Designing an antibody against a bacterial gamma-glutamylcyclotransferase

The surface this antibody covers is built from short helices and neighbouring loops of a bacterial gamma-glutamylcyclotransferase. It mixes charged arginines and glutamates with aromatic and other greasy side chains. The binder is an Fv, a pair of heavy (VH) and light (VL) variable domains.

The target sequence, possibly a single domain of the enzyme, is: MHDAFHLFTYGSLRSGAAPARSLLRPCHRVGDGVVRGTLYDVGEYPALLLSGDDAVRGEIWRCPAGRLRELDRYEGVAEGLFRRAAVVVDGLACWVYVAGPRLGPRLVPEARVG

The starting design is: VH: EVQLVESGGGLVQPGGSLRLSCAASGFTISDYAMHWVRQAPGKGLEWVAAIDEGFDEIYYADSVKGRFTISADTSKNTAYLQMNSLRAEDTAVYYCSREEFLPAFDVWGQGTLVTVSS VL: DIQMTQSPSSLSASVGDRVTITCRASQDIRIVLAWYQQKPGKAPKLLIYSATRLQSGVPSRFSGSRSGTDFTLTISSLQPEDFATYYCQQGFSDSLTFGQGTKVEIK

Every structure and binding outcome here is a computational prediction, not a measurement. Numbering runs sequentially along each chain, without an antibody numbering scheme. Binder residues are marked VH or VL, and unmarked residues belong to the target.

Initially, VH covers the stretch from Gly16 to Arg25, while VL lies across Glu44, Tyr45 and the helix bearing Glu70, Arg73, Tyr74 and Glu75. Each variant is made from, and compared with, the current lead, which at first is the starting design.

Taken together, VH p.Tyr32Ile and VL p.Arg30Pro appear to disfavor binding strongly. In the lead, VH Tyr32 only grazes Arg25, but VL Arg30, in CDR-L1, lies against Tyr45, Tyr74 and Leu81 and forms a salt bridge with Glu75. Proline has neither that reach nor that charge, making it the likelier culprit, though the variant cannot be placed reliably on the target.

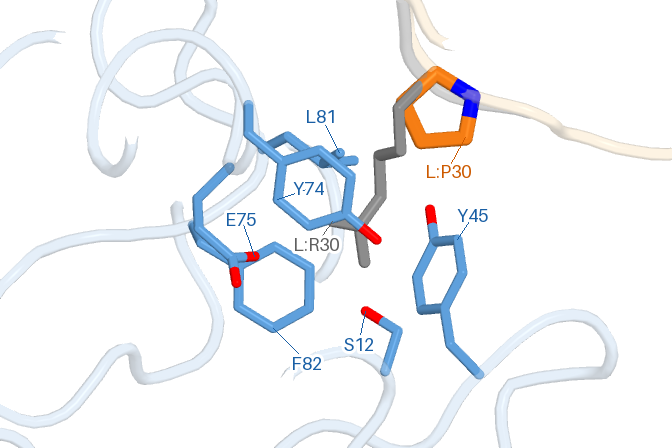
VL p.Arg30Pro overlaid on the lead's pose near Tyr45, Tyr74 and Glu75, with the old side chain gray, the new one orange and target residues blue. These views use one predicted model apiece and draw its polar contacts as dashes; the text counts only contacts that most of the models share.

There is reason to expect that VH p.Glu100Asp with VL p.Gly91Ser makes binding much weaker. VH Glu100 in CDR-H3 just brushes Ser22, and VL Gly91 in CDR-L3 brushes Ala18 and Pro19. The variant has no dependable modelled arrangement, and such faint contacts do not explain why. Glycine can adopt backbone angles that other residues find difficult, so loop shape may be involved.

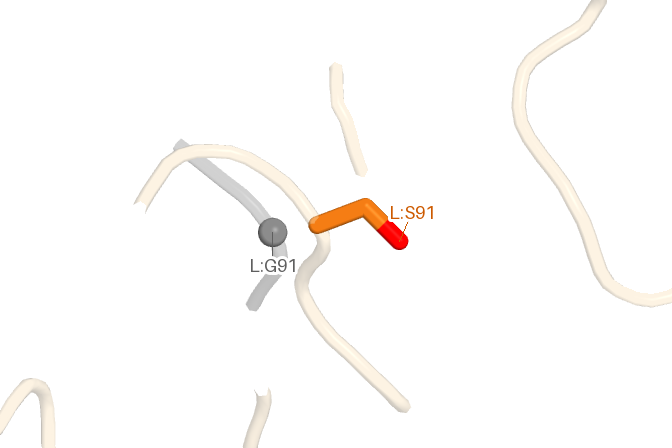
VL p.Gly91Ser, with no target residue close enough to be drawn.

The variant with VH p.Asp31Ile, VL p.Phe92Ala and VL p.Asp94Thr is predicted to bind far worse. VH residue 31 gains a backbone hydrogen bond to Arg25, and VL residue 94 stays in light contact with Ala18. The ring of VL Phe92 skims Ala18, Pro19, Glu44, Tyr45 and Tyr74, whereas alanine reaches only Pro19. Losing that broad, shallow cover may contribute.

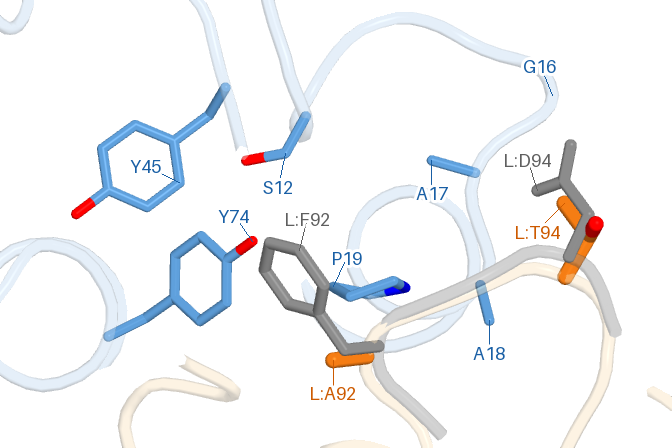
VL p.Phe92Ala and VL p.Asp94Thr near Ala18, Pro19, Tyr45 and Tyr74.

Pairing VL p.Arg30Leu with VL p.Arg53Ile brings a predicted loss in binding. VL Leu30 still meets Tyr45 and Tyr74, but gives up Leu81 and the Glu75 salt bridge. In CDR-L2, VL Ile53 stays against Arg73 and removes a nearby like charge, but cannot pair with Glu70. VH Fv contacts suffer too, as VH Phe101 leaves Leu23 and Glu70. Hydrophobic contact seems an incomplete substitute for these charge pairs.

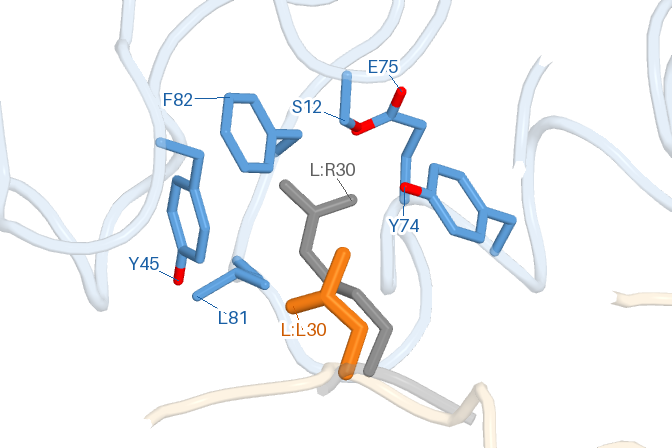
VL p.Arg30Leu among Tyr45, Tyr74, Glu75 and Leu81.

After VH p.Tyr32Arg, VH p.Gly54Tyr and VH p.Pro103Ser, the predicted affinity is higher. VH Gly54 in CDR-H2 has no lasting contact, while tyrosine rests against Arg25 and hydrogen-bonds to the backbones of Arg25 and Cys27. VH residue 32 still only grazes Arg25, and VH Ser103 trades proline's contact with Ala18 for light touches on Ala20 and Ser22. The added ring is a plausible source of the gain, but is not tested alone. All three mutations enter the current lead.

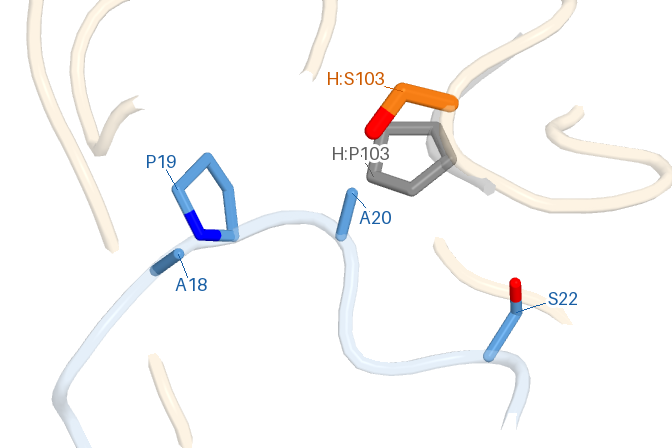
VH p.Pro103Ser beside Ala18, Pro19, Ala20 and Ser22.

With VL p.Ile31Ser and VL p.Gly91Thr in place, the binder plausibly binds much worse in the model. VL Ile31 sits against Arg73 and Tyr74, and the smaller, polar serine holds neither. VL residue 91 shifts its faint contact from Ala20 to Ala18 and Pro19, and VL Ser50 gains a hydrogen bond to Arg73. Lost hydrophobic contact could explain the drop, as could replacing the glycine again.

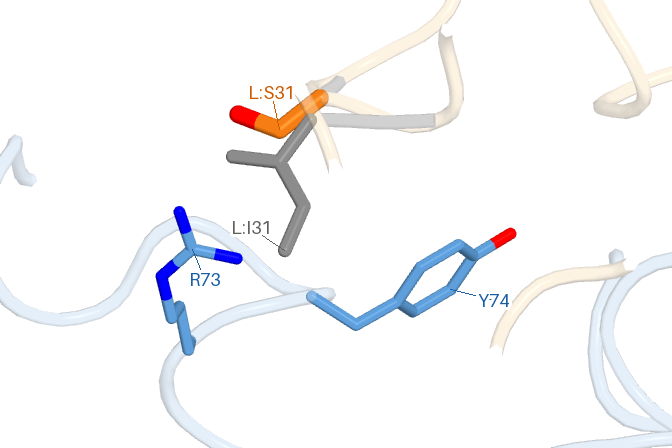
VL p.Ile31Ser next to Arg73 and Tyr74.

As a group, VH p.Tyr59Pro, VH p.Leu102Ile and VL p.Leu96His appear to disfavor binding. VH residue 59 loses its hold on Ala18 and Pro19, and VL residue 96 leaves Pro19. VH Ile102 keeps Leu23, but the backbone hydrogen bond to Ser22 passes to its neighbours. VH Glu57 releases Gly16, and VH Phe101 releases Leu23 and Glu70. A new salt bridge from VL Asp94 to Arg21 apparently cannot offset so much loosening.

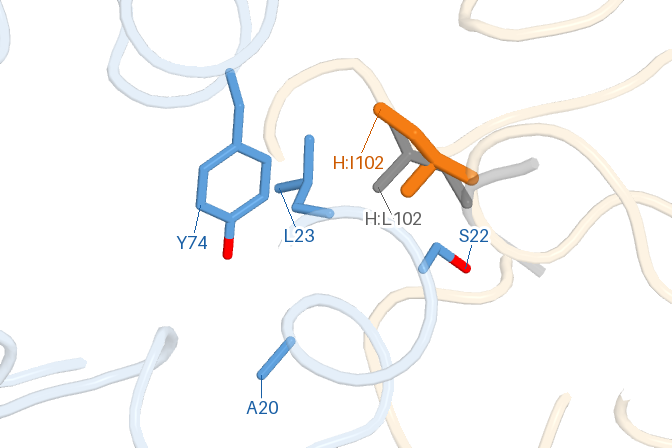
VH p.Leu102Ile near Ser22, Leu23 and Tyr74.

We can expect VL p.Asp28Glu with VL p.Arg30Glu to make binding much weaker. In the lead, VL Asp28 touches Glu44 and hydrogen-bonds to Tyr45, while VL Arg30 bonds to the Tyr74 backbone and pairs with Glu75. The prediction settles on no convincing complex for the variant. Repulsion is a reasonable guess, since the mutations put glutamates beside a patch that already has its own.

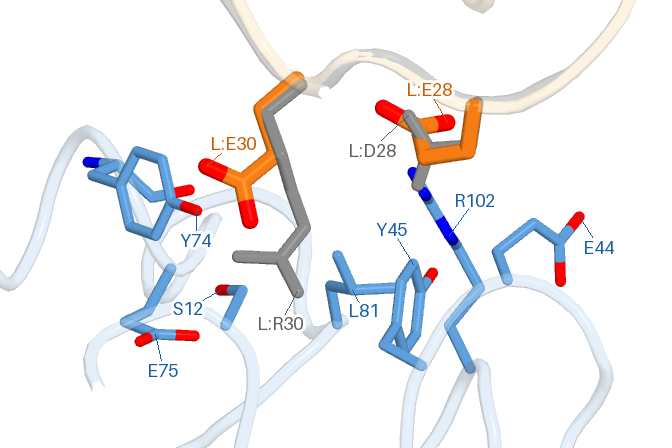
VL p.Asp28Glu and VL p.Arg30Glu overlaid on the lead's pose near Glu44, Tyr45, Tyr74 and Glu75.

The variant with VH p.Phe55Trp and VH p.Glu100Phe is predicted to bind better. VH Trp55 keeps phenylalanine's contacts with Arg21, Leu24, Arg25 and Trp61 and adds a hydrogen bond to the Arg21 backbone. Tryptophan suits such a site because it combines a broad face with a hydrogen-bond donor. VH Phe100 merely brushes Ser22, where glutamate had no stable contact. The gain, which could come from either mutation, survives the loss of bonds from VH Asp31 and VH Asp52 to Arg25 and of VL Phe92's contact with Tyr74. Both mutations join the current lead.

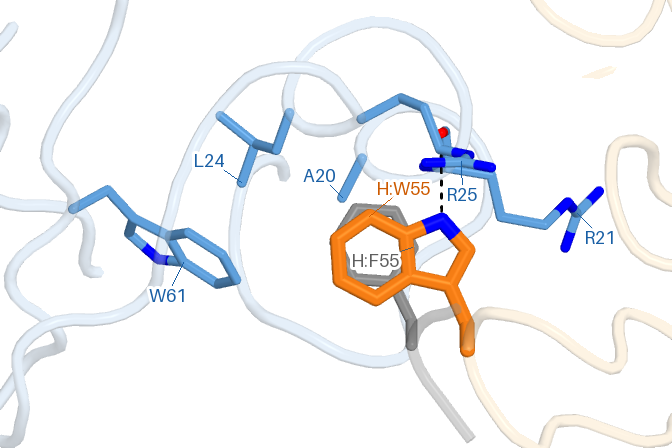
VH p.Phe55Trp among Arg21, Leu24, Arg25 and Trp61.

Combining VL p.Asp28Asn, VL p.Arg30Lys and VL p.Phe92Arg gives a computed loss in binding. VL Lys30 preserves the Glu75 salt bridge and the tyrosine contacts, but misses Leu81 and Phe82, which arginine now reaches. VL Asn28 drops the hydrogen bond to Tyr45, and VL Arg92 exchanges contact with Ser12 and Pro19 for a hydrogen bond to Tyr74. Keeping the charge at VL position 30 is not enough in this combination.

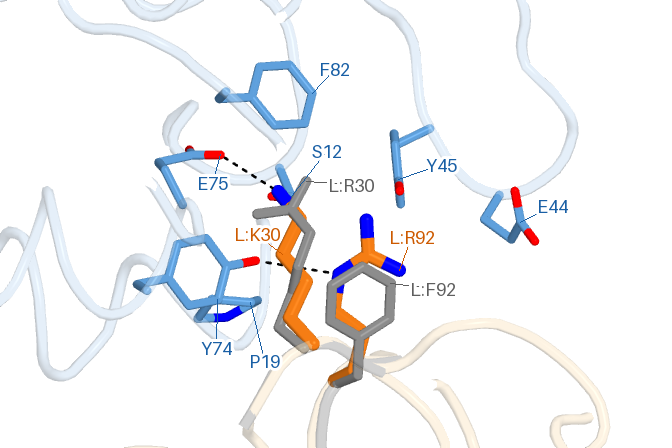
VL p.Arg30Lys and VL p.Phe92Arg near Pro19, Tyr45, Tyr74, Glu75 and Phe82.

After VH p.Asp31Leu, VH p.Tyr59Met and VL p.Arg30Met, the expected affinity is far lower. VH Asp31 is only marginally near Arg25, but VH Tyr59 hydrogen-bonds to the Gly16 backbone and VL Arg30 pairs with Glu75. Methionine has length but neither a hydroxyl nor a charge. With the variant's placement uncertain, the loss of these polar anchors remains an inference.

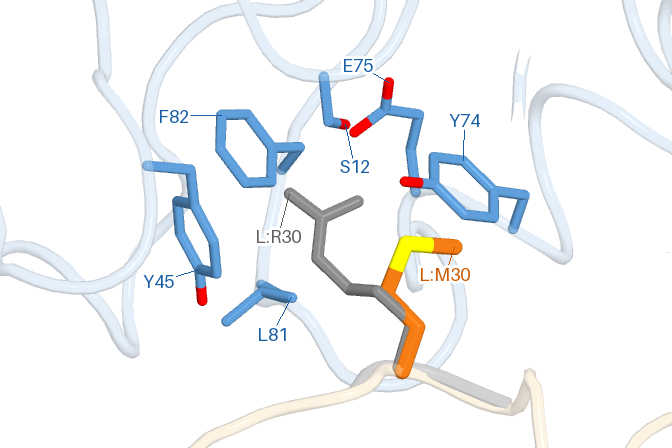
VL p.Arg30Met overlaid on the lead's pose near Tyr45, Tyr74, Glu75 and Phe82.

Carrying VH p.Asp52Leu, VL p.Ser50Asp and VL p.Asp94Leu, the binder is modelled to bind much worse. In the lead, VH Asp52 lies against Arg21, VL Ser50 makes a backbone hydrogen bond to Arg73, and VL Asp94 bonds to the Ala18 backbone. No credible complex emerges to show what changes. The leucines may simply be poor fits for polar sites.

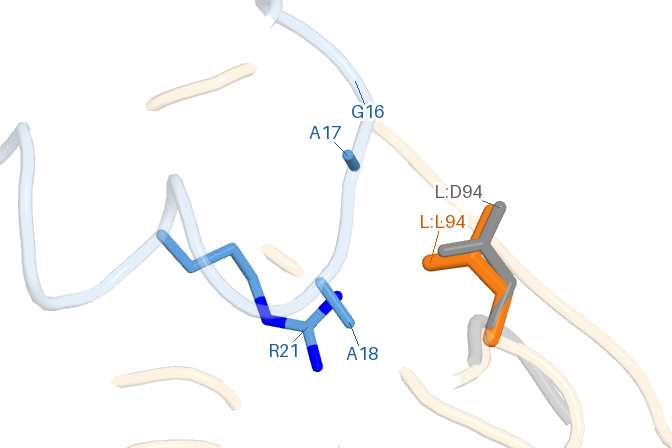
VL p.Asp94Leu overlaid on the lead's pose near Gly16, Ala18 and Arg21.

Taken together, VH p.Glu99Gln and VH p.Leu102Gln appear to weigh heavily against binding. VH Glu99 forms a salt bridge with Arg21, while VH Leu102 nestles against Pro19 and Leu23 and bonds to Ser22 through its backbone. The variant's position is unresolved, but glutamine removes the charge at one site and brings a polar group to the greasy other. Either could be costly.

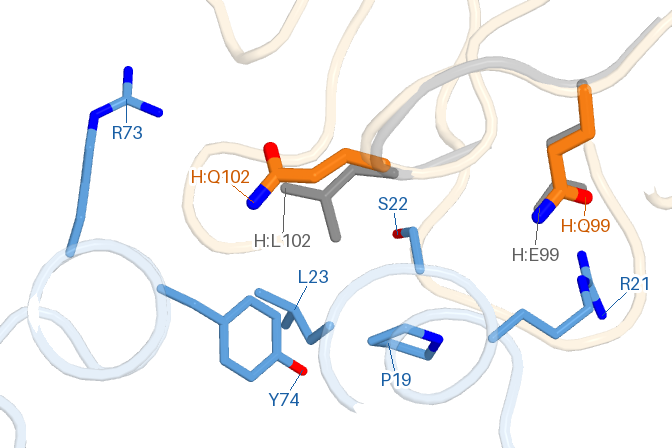
VH p.Glu99Gln and VH p.Leu102Gln overlaid on the lead's pose near Pro19, Arg21, Ser22 and Leu23.

The prediction is that VH p.Leu102Tyr with VL p.Arg53Trp makes binding much weaker. VH Tyr102 keeps Ser22 and Leu23 but swaps Pro19 for Tyr74, and VH Phe101 loses Leu23. VL Trp53 stays on Arg73 and avoids the like charges of Arg69 and Arg73, but forfeits the Glu70 salt bridge. Several VH bonds to Arg25 return, yet seem unable to compensate.

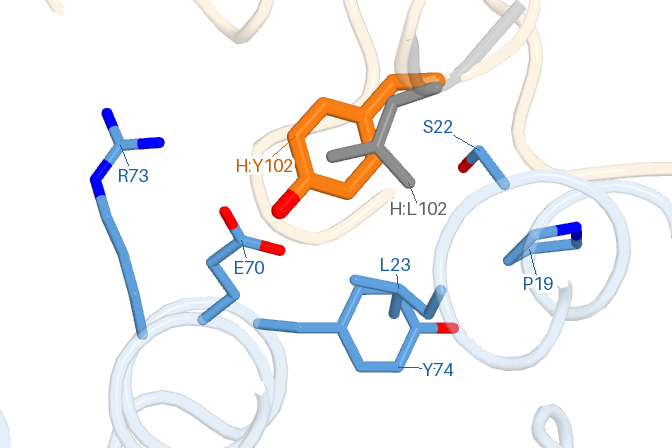
VH p.Leu102Tyr near Pro19, Ser22, Leu23 and Tyr74.

The variant with VH p.Tyr54Trp and VH p.Leu102Pro is expected to bind far worse. VH Trp54 rests on Arg25 as tyrosine does. VH Pro102 loses Pro19, Leu23 and the hydrogen bond to Ser22, which it now only skims. Proline is short and lacks a backbone NH, so it is the more obvious suspect, even as VH Asp31 and VH Asp52 regain bonds to Arg25.

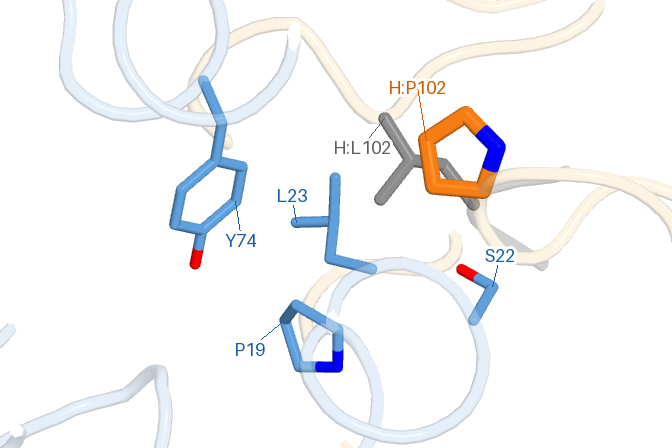
VH p.Leu102Pro near Pro19, Ser22 and Leu23.

Introducing VL p.Gln27Asn, VL p.Arg30Leu and VL p.Val32Leu brings a large predicted loss. VL Asn27 keeps Glu44, and VL Leu32 keeps Tyr74 while adding Pro19. VL Leu30 retains the tyrosines but abandons Glu75, Leu81 and Phe82. Meanwhile VH Leu102 loses Pro19 and VL Asp94 loses Ala18, so crowding near Pro19 may compound the missing arginine.

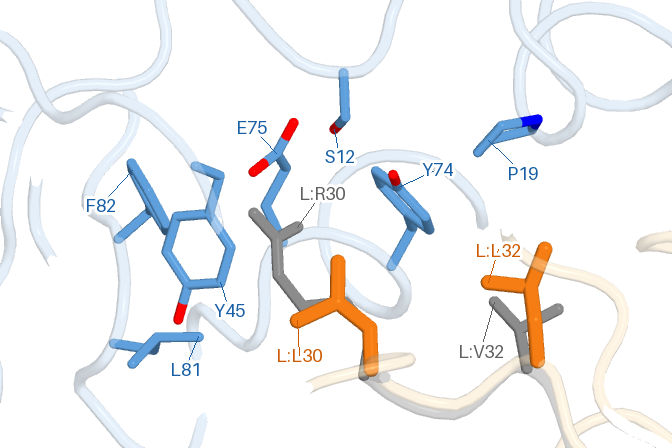
VL p.Arg30Leu and VL p.Val32Leu near Pro19, Tyr45, Tyr74 and Glu75.

After VH p.Phe100Lys and VH p.Leu102Arg, the computed affinity is far lower. VH Phe100 scarcely meets Ser22, whereas VH Leu102 sits against Pro19 and Leu23. The variant yields no trustworthy complex. Positive charges may be unwelcome at this greasy spot on an arginine-rich surface.

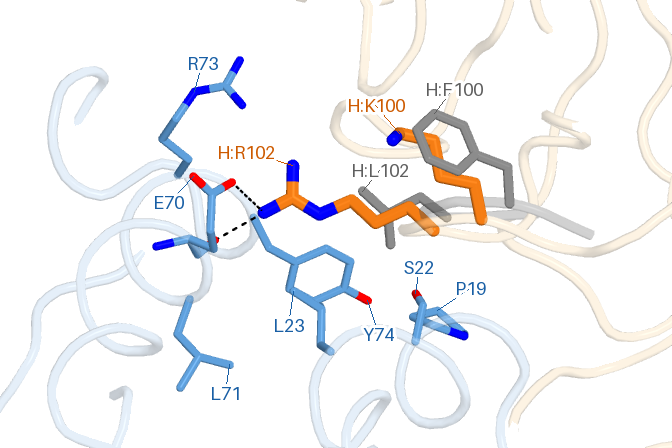
VH p.Phe100Lys and VH p.Leu102Arg overlaid on the lead's pose near Pro19, Ser22, Leu23 and Arg73.

The best design overall carries VH p.Tyr32Arg, VH p.Gly54Tyr, VH p.Phe55Trp, VH p.Glu100Phe and VH p.Pro103Ser, with VL unchanged. Its interface is modelled with confidence, and its predicted binding is far better than the starting design's.

Its sequence is: VH: EVQLVESGGGLVQPGGSLRLSCAASGFTISDRAMHWVRQAPGKGLEWVAAIDEYWDEIYYADSVKGRFTISADTSKNTAYLQMNSLRAEDTAVYYCSREFFLSAFDVWGQGTLVTVSS VL: DIQMTQSPSSLSASVGDRVTITCRASQDIRIVLAWYQQKPGKAPKLLIYSATRLQSGVPSRFSGSRSGTDFTLTISSLQPEDFATYYCQQGFSDSLTFGQGTKVEIK

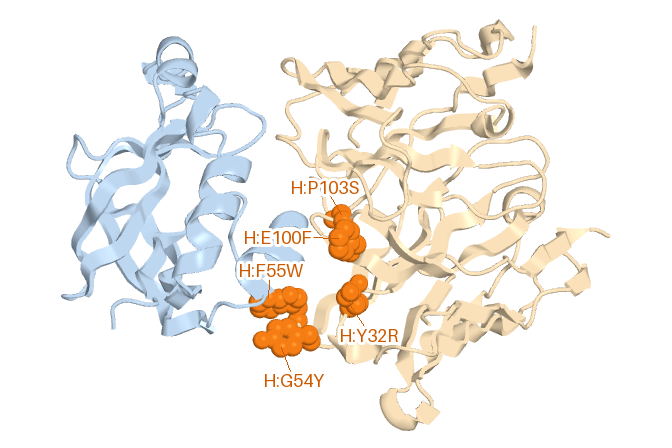
The final complex, with the target pale blue, the binder pale orange and side chains that differ from the start as orange spheres.

Because the mutations come in groups, single-position preferences remain inferences. On VH, the predictions favor aromatic rings at positions 54 and 55, covering Arg25 and the patch around Leu24 and Trp61. They favor glutamates at 57 and 99 to pair with Arg21, tyrosine at 59 for the Gly16 backbone, and phenylalanine at 101 with leucine at 102 against Leu23.

On VL, they favor arginine at 30, which both pairs with Glu75 and spans the aromatic patch, and arginine at 53 for Glu70. Aspartate at 28 suits Tyr45, compact hydrophobic side chains at 31 and 32 suit Tyr74, and glycine at 91, phenylalanine at 92 and aspartate at 94 suit the region around Ala18 and Pro19. The predictions argue against giving up the charge pairs to Arg21, Glu70 and Glu75, putting an acid opposite Glu75, or replacing VL Arg30 or VH Leu102, even with a close chemical relative.